The binder covers a stretch of the TatD hydrolase from a Candidatus Collierbacteria bacterium made up of the N-terminal helix, the edge of a neighbouring beta strand and nearby loops.

Target sequence: MGEQRELLRKQCELALEHDLPVIVHTRNSLKKALEVLDGLKKMPRGQFHCFSHDEAGVKEVLSRGFCVSFCGNIAWSKRVARLVPLVPIERLLLETDSPFMLPGKRNEPSNVTITAQMIADLQGLSLKVVEEQTIKNAKALFKL

Starting sequence of the 64-residue minibinder: MSIVEFLSRRYGLTPDETEALRRLVERLREINSELASAIDLDGWVYFEINPAEYAARLRRRRAQ

All structures and outcomes here are computed, and none has been confirmed by experiment. Each mutant is built on the template, meaning the best design so far. Edited positions are the binder's, and the residues they touch are the target's.

The first mutant is p.Trp44Asp + p.Glu48Leu + p.Tyr54Ile. Loop residue Trp44 lies against Gln4, Leu8, Ser29 and Lys32, among others. Glu48, on the binder's strand, pairs backbones with Ile23, and Tyr54, in helix 3, touches His18 and Leu20. Predicted binding shows a loss relative to the template. The mutant has no reliable placement, so no single edit can be blamed.

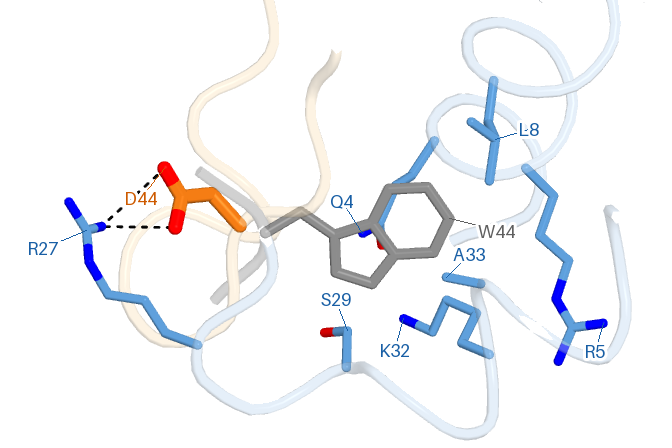
Position 44 in p.Trp44Asp near Gln4, Arg27 and Lys32, with the old side chain gray, the new one orange and target residues blue. These views use one predicted model apiece and draw its polar contacts as dashes; the text follows the consensus of the predictions, so the two can differ.

In p.Ile49Leu + p.Ala52Met + p.Arg57Pro, loop residue Ile49 starts out against Gln11, Leu14, Ala15 and Leu20. In helix 3, Ala52 touches Phe100 and Arg57 forms a salt bridge with Asp19. According to the prediction, the binder becomes worse at holding the target. Its position is uncertain, though proline cannot form that bridge and may distort the helix.

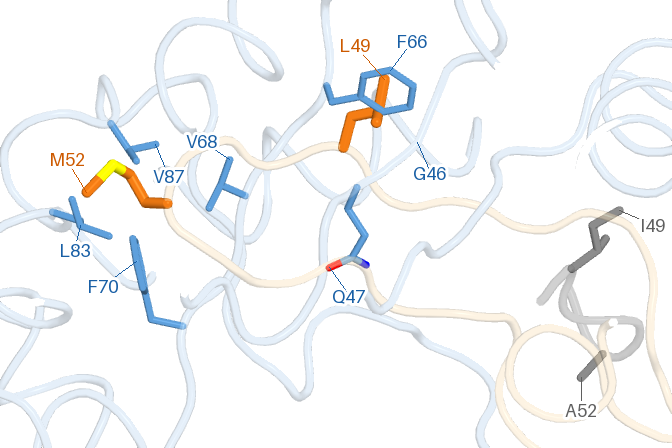
The p.Ile49Leu + p.Ala52Met edits overlaid on the template's pose, with target Gln47, Phe66 and Phe70.

Next, p.Asp42Glu + p.Glu48Ala + p.Ala52Gln alters a loop salt bridge to Lys32, the strand residue beside Ile23 and the Phe100 contact. The combination is predicted to reduce affinity. No dependable complex emerges to show why.

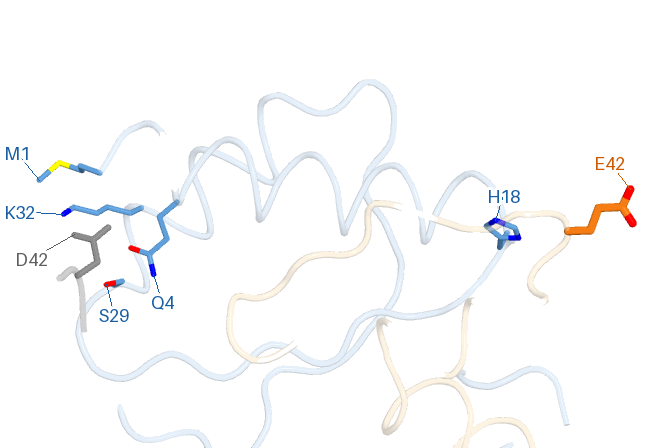
The p.Asp42Glu edit overlaid on the template's pose, with Gln4, Ser29 and Lys32.

With p.Leu24Thr + p.Asp42Thr + p.Ala52Leu, the Lys32 and Phe100 contacts are edited along with Leu24, which rests on Leu14 and His18 from helix 2. Predicted affinity decreases, and the docking is unresolved. Losing both a charge and some hydrophobic surface could contribute.

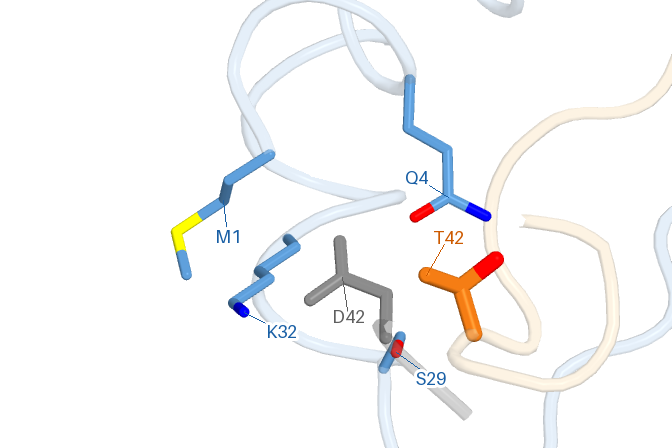
The p.Asp42Thr edit overlaid on the template's pose, near Ser29 and Lys32.

The single edit p.Asn32Phe replaces a helix 2 residue that hydrogen-bonds to Gln11. When it is modeled, the complex is destabilized. There is no trustworthy pose, but a bulky ring that cannot make that bond probably suits this spot poorly.

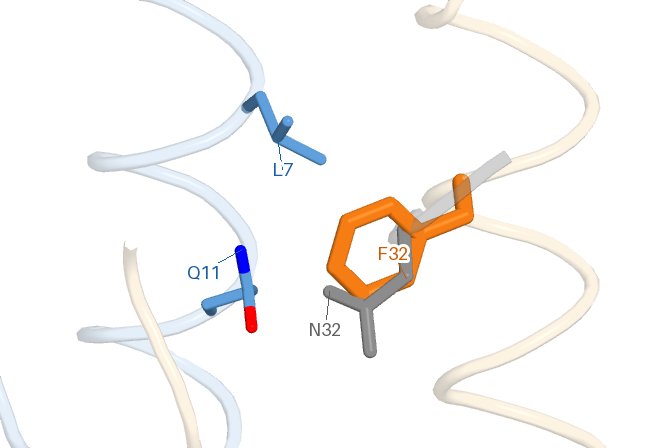
The p.Asn32Phe edit beside Leu7 and Gln11.

Also in helix 2, p.Glu34Ile replaces a glutamate lying against Leu7. Of the two designs, the better predicted binder is the template. The mutant cannot be placed reliably, so a hydrophobic neighbour apparently does not guarantee that a hydrophobic residue will help.

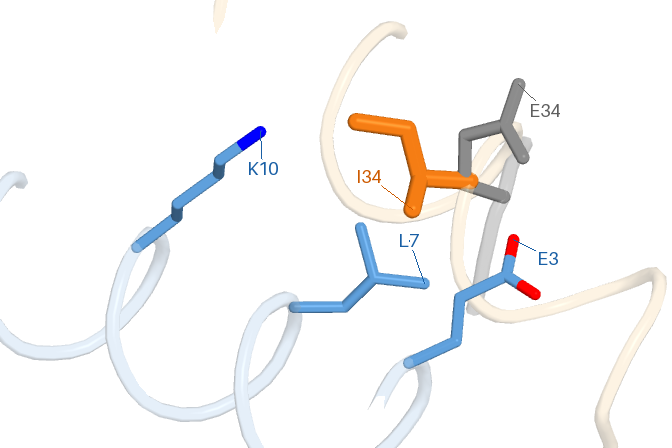
The p.Glu34Ile edit overlaid on the template's pose, with Glu3, Leu7 and Lys10.

In p.Ile31Thr + p.Ile39Leu + p.Glu48Ile, Ile31 of helix 2 originally meets Lys10 and Gln11, loop residue Ile39 grazes Gln4, and Glu48 pairs with Ile23. The computed result is a loss of binding. With the pose in doubt, the cause stays open.

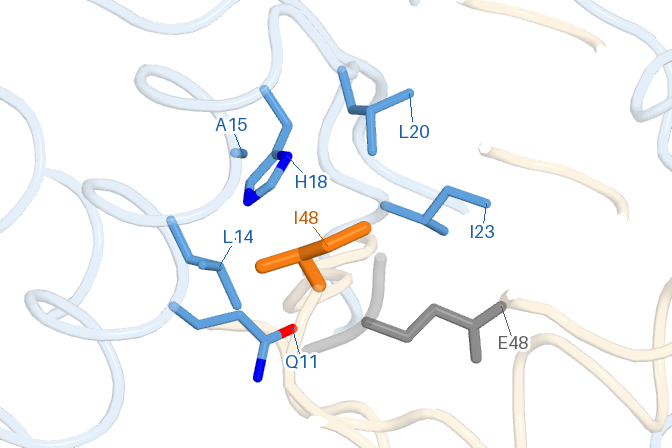
The p.Glu48Ile edit overlaid on the template's pose, with Gln11, Leu20 and Ile23.

Then p.Leu35Ile + p.Ala52Phe + p.Arg57Thr changes helix 2's contact with Gln4 and Leu7, the Phe100 contact and the Asp19 bridge. The prediction gives the binder a poorer hold, with no settled pose. As with proline, the missing charge at 57 is one suspect.

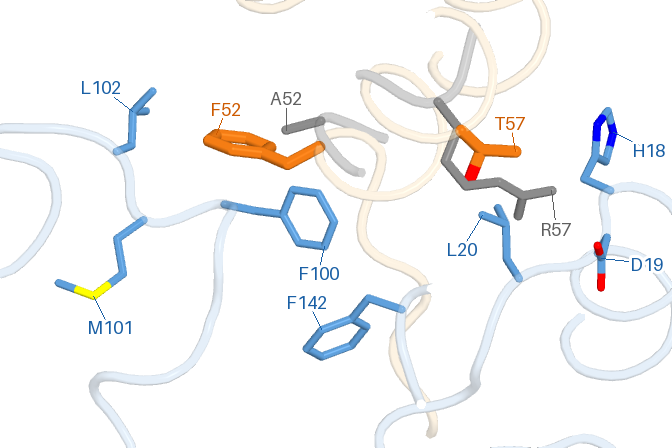
The p.Arg57Thr + p.Ala52Phe edits near Asp19, Leu20 and Phe100.

Now p.Trp44Asp is tried alone, removing the ring that spans Gln4, Leu8, Ser29 and Lys32. It is predicted to enhance affinity greatly and becomes the template. Asp44 forms a salt bridge and a backbone hydrogen bond with Arg27, and also hydrogen-bonds to Asn28. A small acid likely suits this basic, polar loop and lets the backbones pair further along. The first mutant's loss therefore seems to involve its other edits.

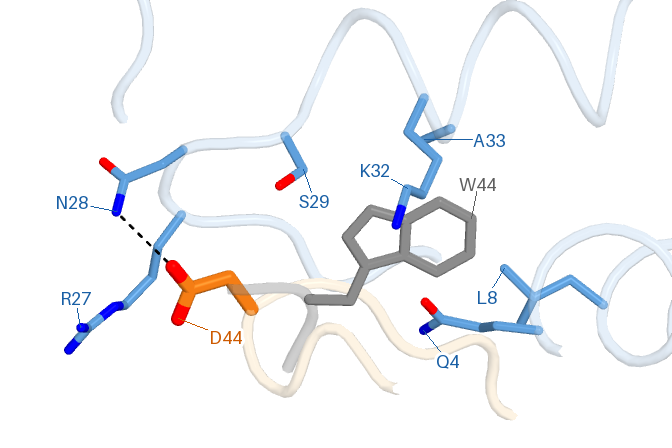
The p.Trp44Asp edit with Arg27, Asn28 and Ser29.

On this template comes p.Glu34Arg + p.Ala38Leu + p.Glu53Ala. Glu34 touches Leu7, loop residue Ala38 touches Glu3, and Glu53 in helix 3 lies against Leu20, Pro21, Phe100 and Phe142. Predicted affinity increases, and all three edits carry forward. Arg34 bridges to Glu3, Leu38 reaches Gln4 as well as Glu3, and Ala53 keeps both phenylalanine contacts. Taking a charge out of that hydrophobic patch may help, but the credit cannot be divided.

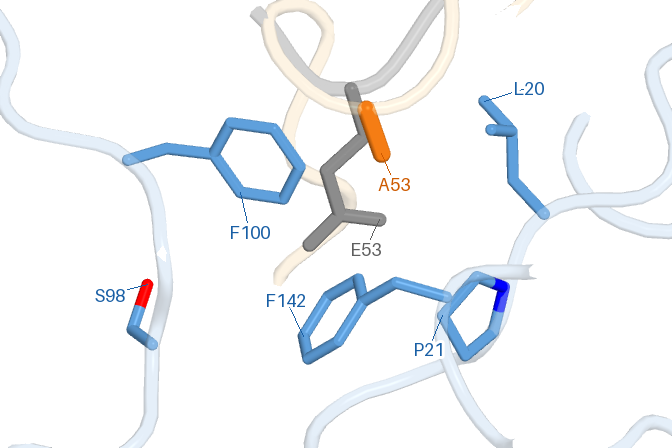
The p.Glu53Ala edit among Leu20, Pro21, Phe100 and Phe142.

In p.Leu38Ala + p.Asn50Ser + p.Ala53Tyr, the outgoing residues are Leu38 on Glu3 and Gln4, loop residue Asn50 on Phe100, and Ala53 on Phe100 and Phe142. The modeled complex is destabilized. Ala38 only brushes Glu3, Ser50 leaves Phe100, and Tyr53 trades Phe100 for Pro99 and Leu144. Thinner packing at both ends of the interface is a plausible cause.

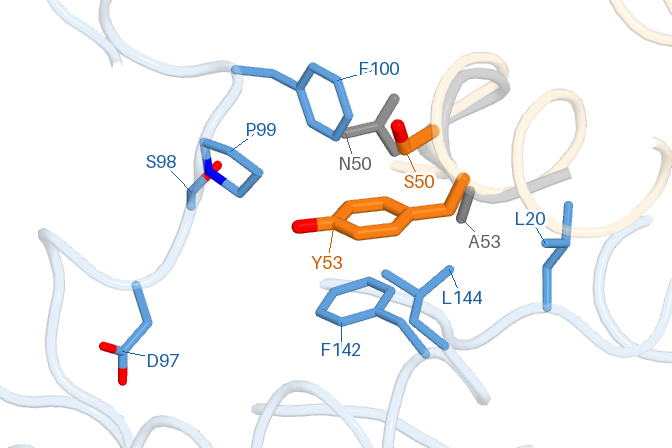
The p.Ala53Tyr + p.Asn50Ser edits near Pro99, Phe100, Phe142 and Leu144.

The pair p.Leu24Phe + p.Ile49Val edits Leu24, on Leu14 and His18, and Ile49, now on Ala15 and Leu20. Here the better predicted binder is the mutant, which becomes the template. Phe24 extends to Leu20, and Val49 adds Gln11. The larger and smaller side chains may fit together better around Leu20, although neither is tested alone. The bridge from Arg34 to Glu3 disappears, so it seems dispensable.

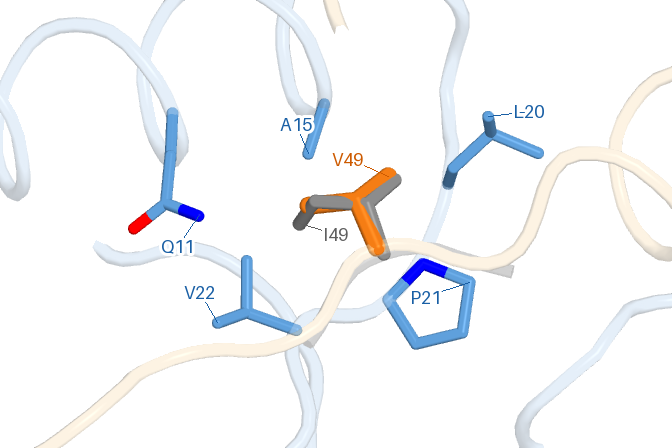
The p.Ile49Val edit with Gln11, Ala15 and Leu20.

Next is p.Arg27His + p.Glu48Gly. The binder's Arg27, in helix 2, touches Leu14 and bridges to Glu17, while Glu48 pairs with Ile23 and now hydrogen-bonds to His25. Predicted binding suffers a large loss, and no credible pose remains. Histidine is shorter and mostly uncharged, and glycine may loosen the strand.

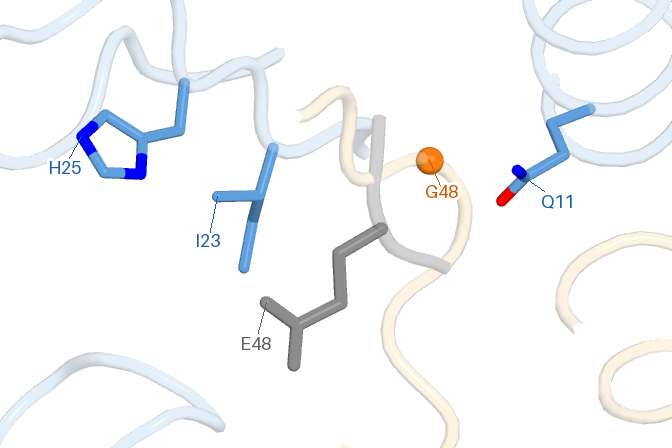
The p.Glu48Gly edit with Gln11, Ile23 and His25.

In p.Leu41Val + p.Glu48Tyr + p.Ala52Met, loop residue Leu41 starts on Gln4, Glu48 on Ile23 and His25, and Ala52 on Phe100. The binder is predicted to hold the target less well. Val41 keeps Gln4, Tyr48 reaches Leu102 and Pro103, and Met52 adds Pro99. That packing may not repay the lost His25 bond and Asp44's lost backbone bond to the target's Arg27.

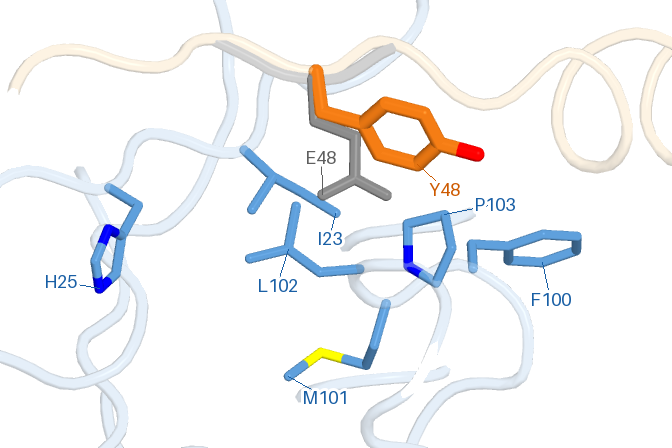
The p.Glu48Tyr edit with Ile23, His25, Leu102 and Pro103.

With p.Glu48Arg + p.Ala56Pro, the same glutamate changes along with a helix 3 alanine on Phe100. This is an affinity-reducing change in the prediction. Arg48 keeps the Ile23 pairing but not the His25 bond, and Pro56 touches Leu144 instead of Phe100. Either loss could matter, as could a proline within the helix.

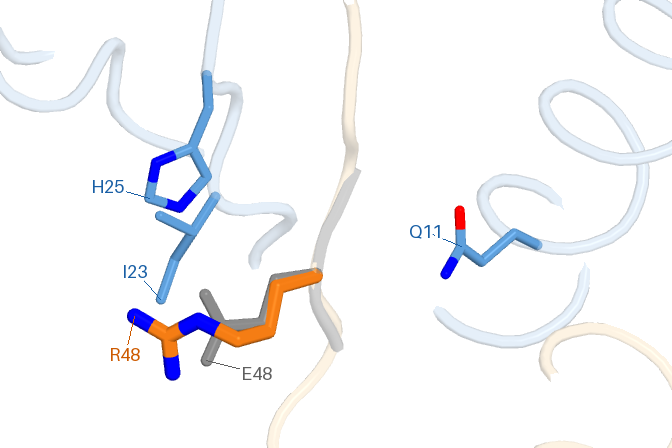
The p.Glu48Arg edit with Gln11, Ile23 and His25.

The edit p.Ala52Gly removes the methyl group resting on Phe100. Predicted affinity is roughly maintained, and the template stays. Gly52 hardly reaches the ring, suggesting that this contact contributes little.

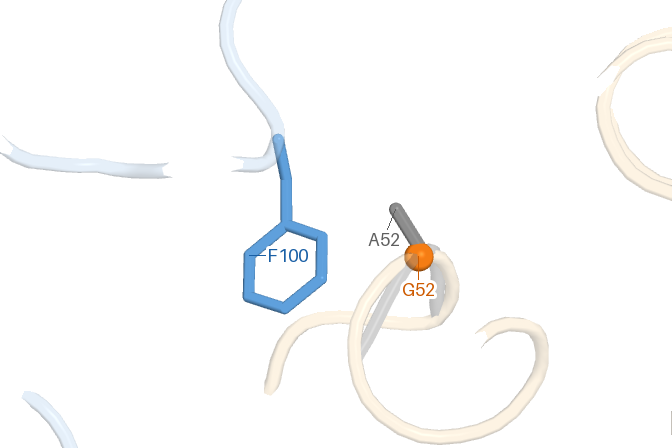
The p.Ala52Gly edit beside Phe100.

In p.Arg34Phe + p.Ala52Met, Arg34 begins against Leu7, near the like-charged Lys10, and Ala52 against Phe100. The modeled complex is strongly destabilized. Phe34 scarcely meets Leu7, Met52 keeps Phe100, and Asp42 loses a hydrogen bond to Ser29. These modest shifts do not explain so large a drop.

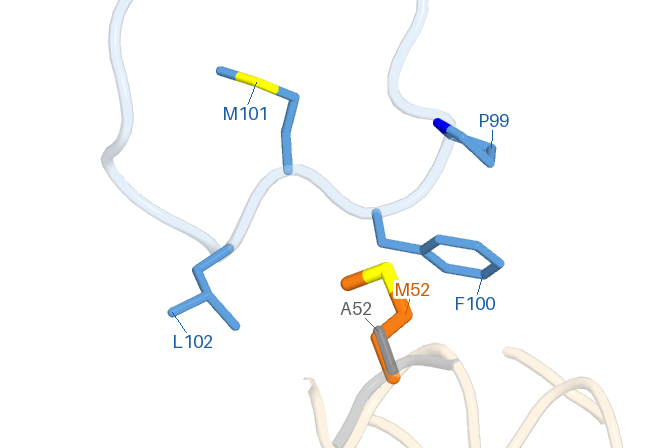
The p.Ala52Met edit near Pro99, Phe100 and Leu102.

The best design overall is p.Leu24Phe + p.Glu34Arg + p.Ala38Leu + p.Trp44Asp + p.Ile49Val + p.Glu53Ala, with a confidently modeled interface and far better predicted binding than the start.

Its sequence: MSIVEFLSRRYGLTPDETEALRRFVERLREINSRLASLIDLDGDVYFEVNPAAYAARLRRRRAQ

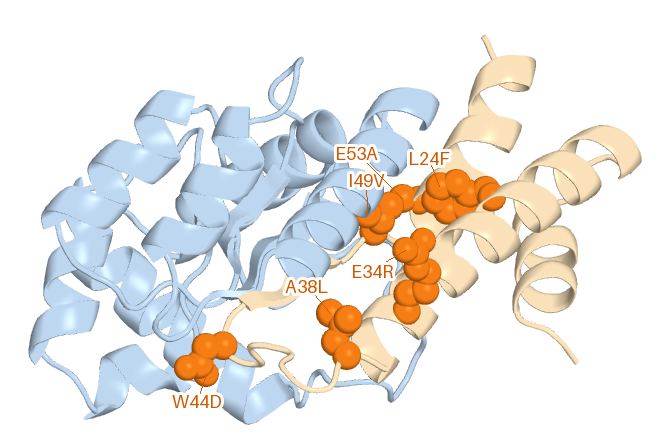
The final complex, with the target pale blue, the binder pale orange and the changed side chains as orange spheres.

For this target, the predictions favor a binder strand whose Tyr46 and Glu48 pair backbones with the target's His25 and Ile23, with Phe47 set among Leu8, Val22 and Val24. The clearest preference is aspartate over tryptophan at 44, facing the target's Arg27. The best design covers the N-terminal helix and adjacent Leu20 with hydrophobic residues at 24, 31, 35, 38 and 49, and sets small ones at 52, 53 and 56 against Phe100. Its polar anchors, given binder first, are Asn32 to Gln11, Arg27 to Glu17, Asp42 to Lys32, Glu48 to His25 and Arg57 to Asp19.

The predictions disfavor phenylalanine at 32 and isoleucine at 34, each tested alone. Replacing Glu48, enlarging Ala52, removing the charge at 57 and putting proline in helix 3 also accompany losses every time, but always alongside other edits, so those warnings are less certain.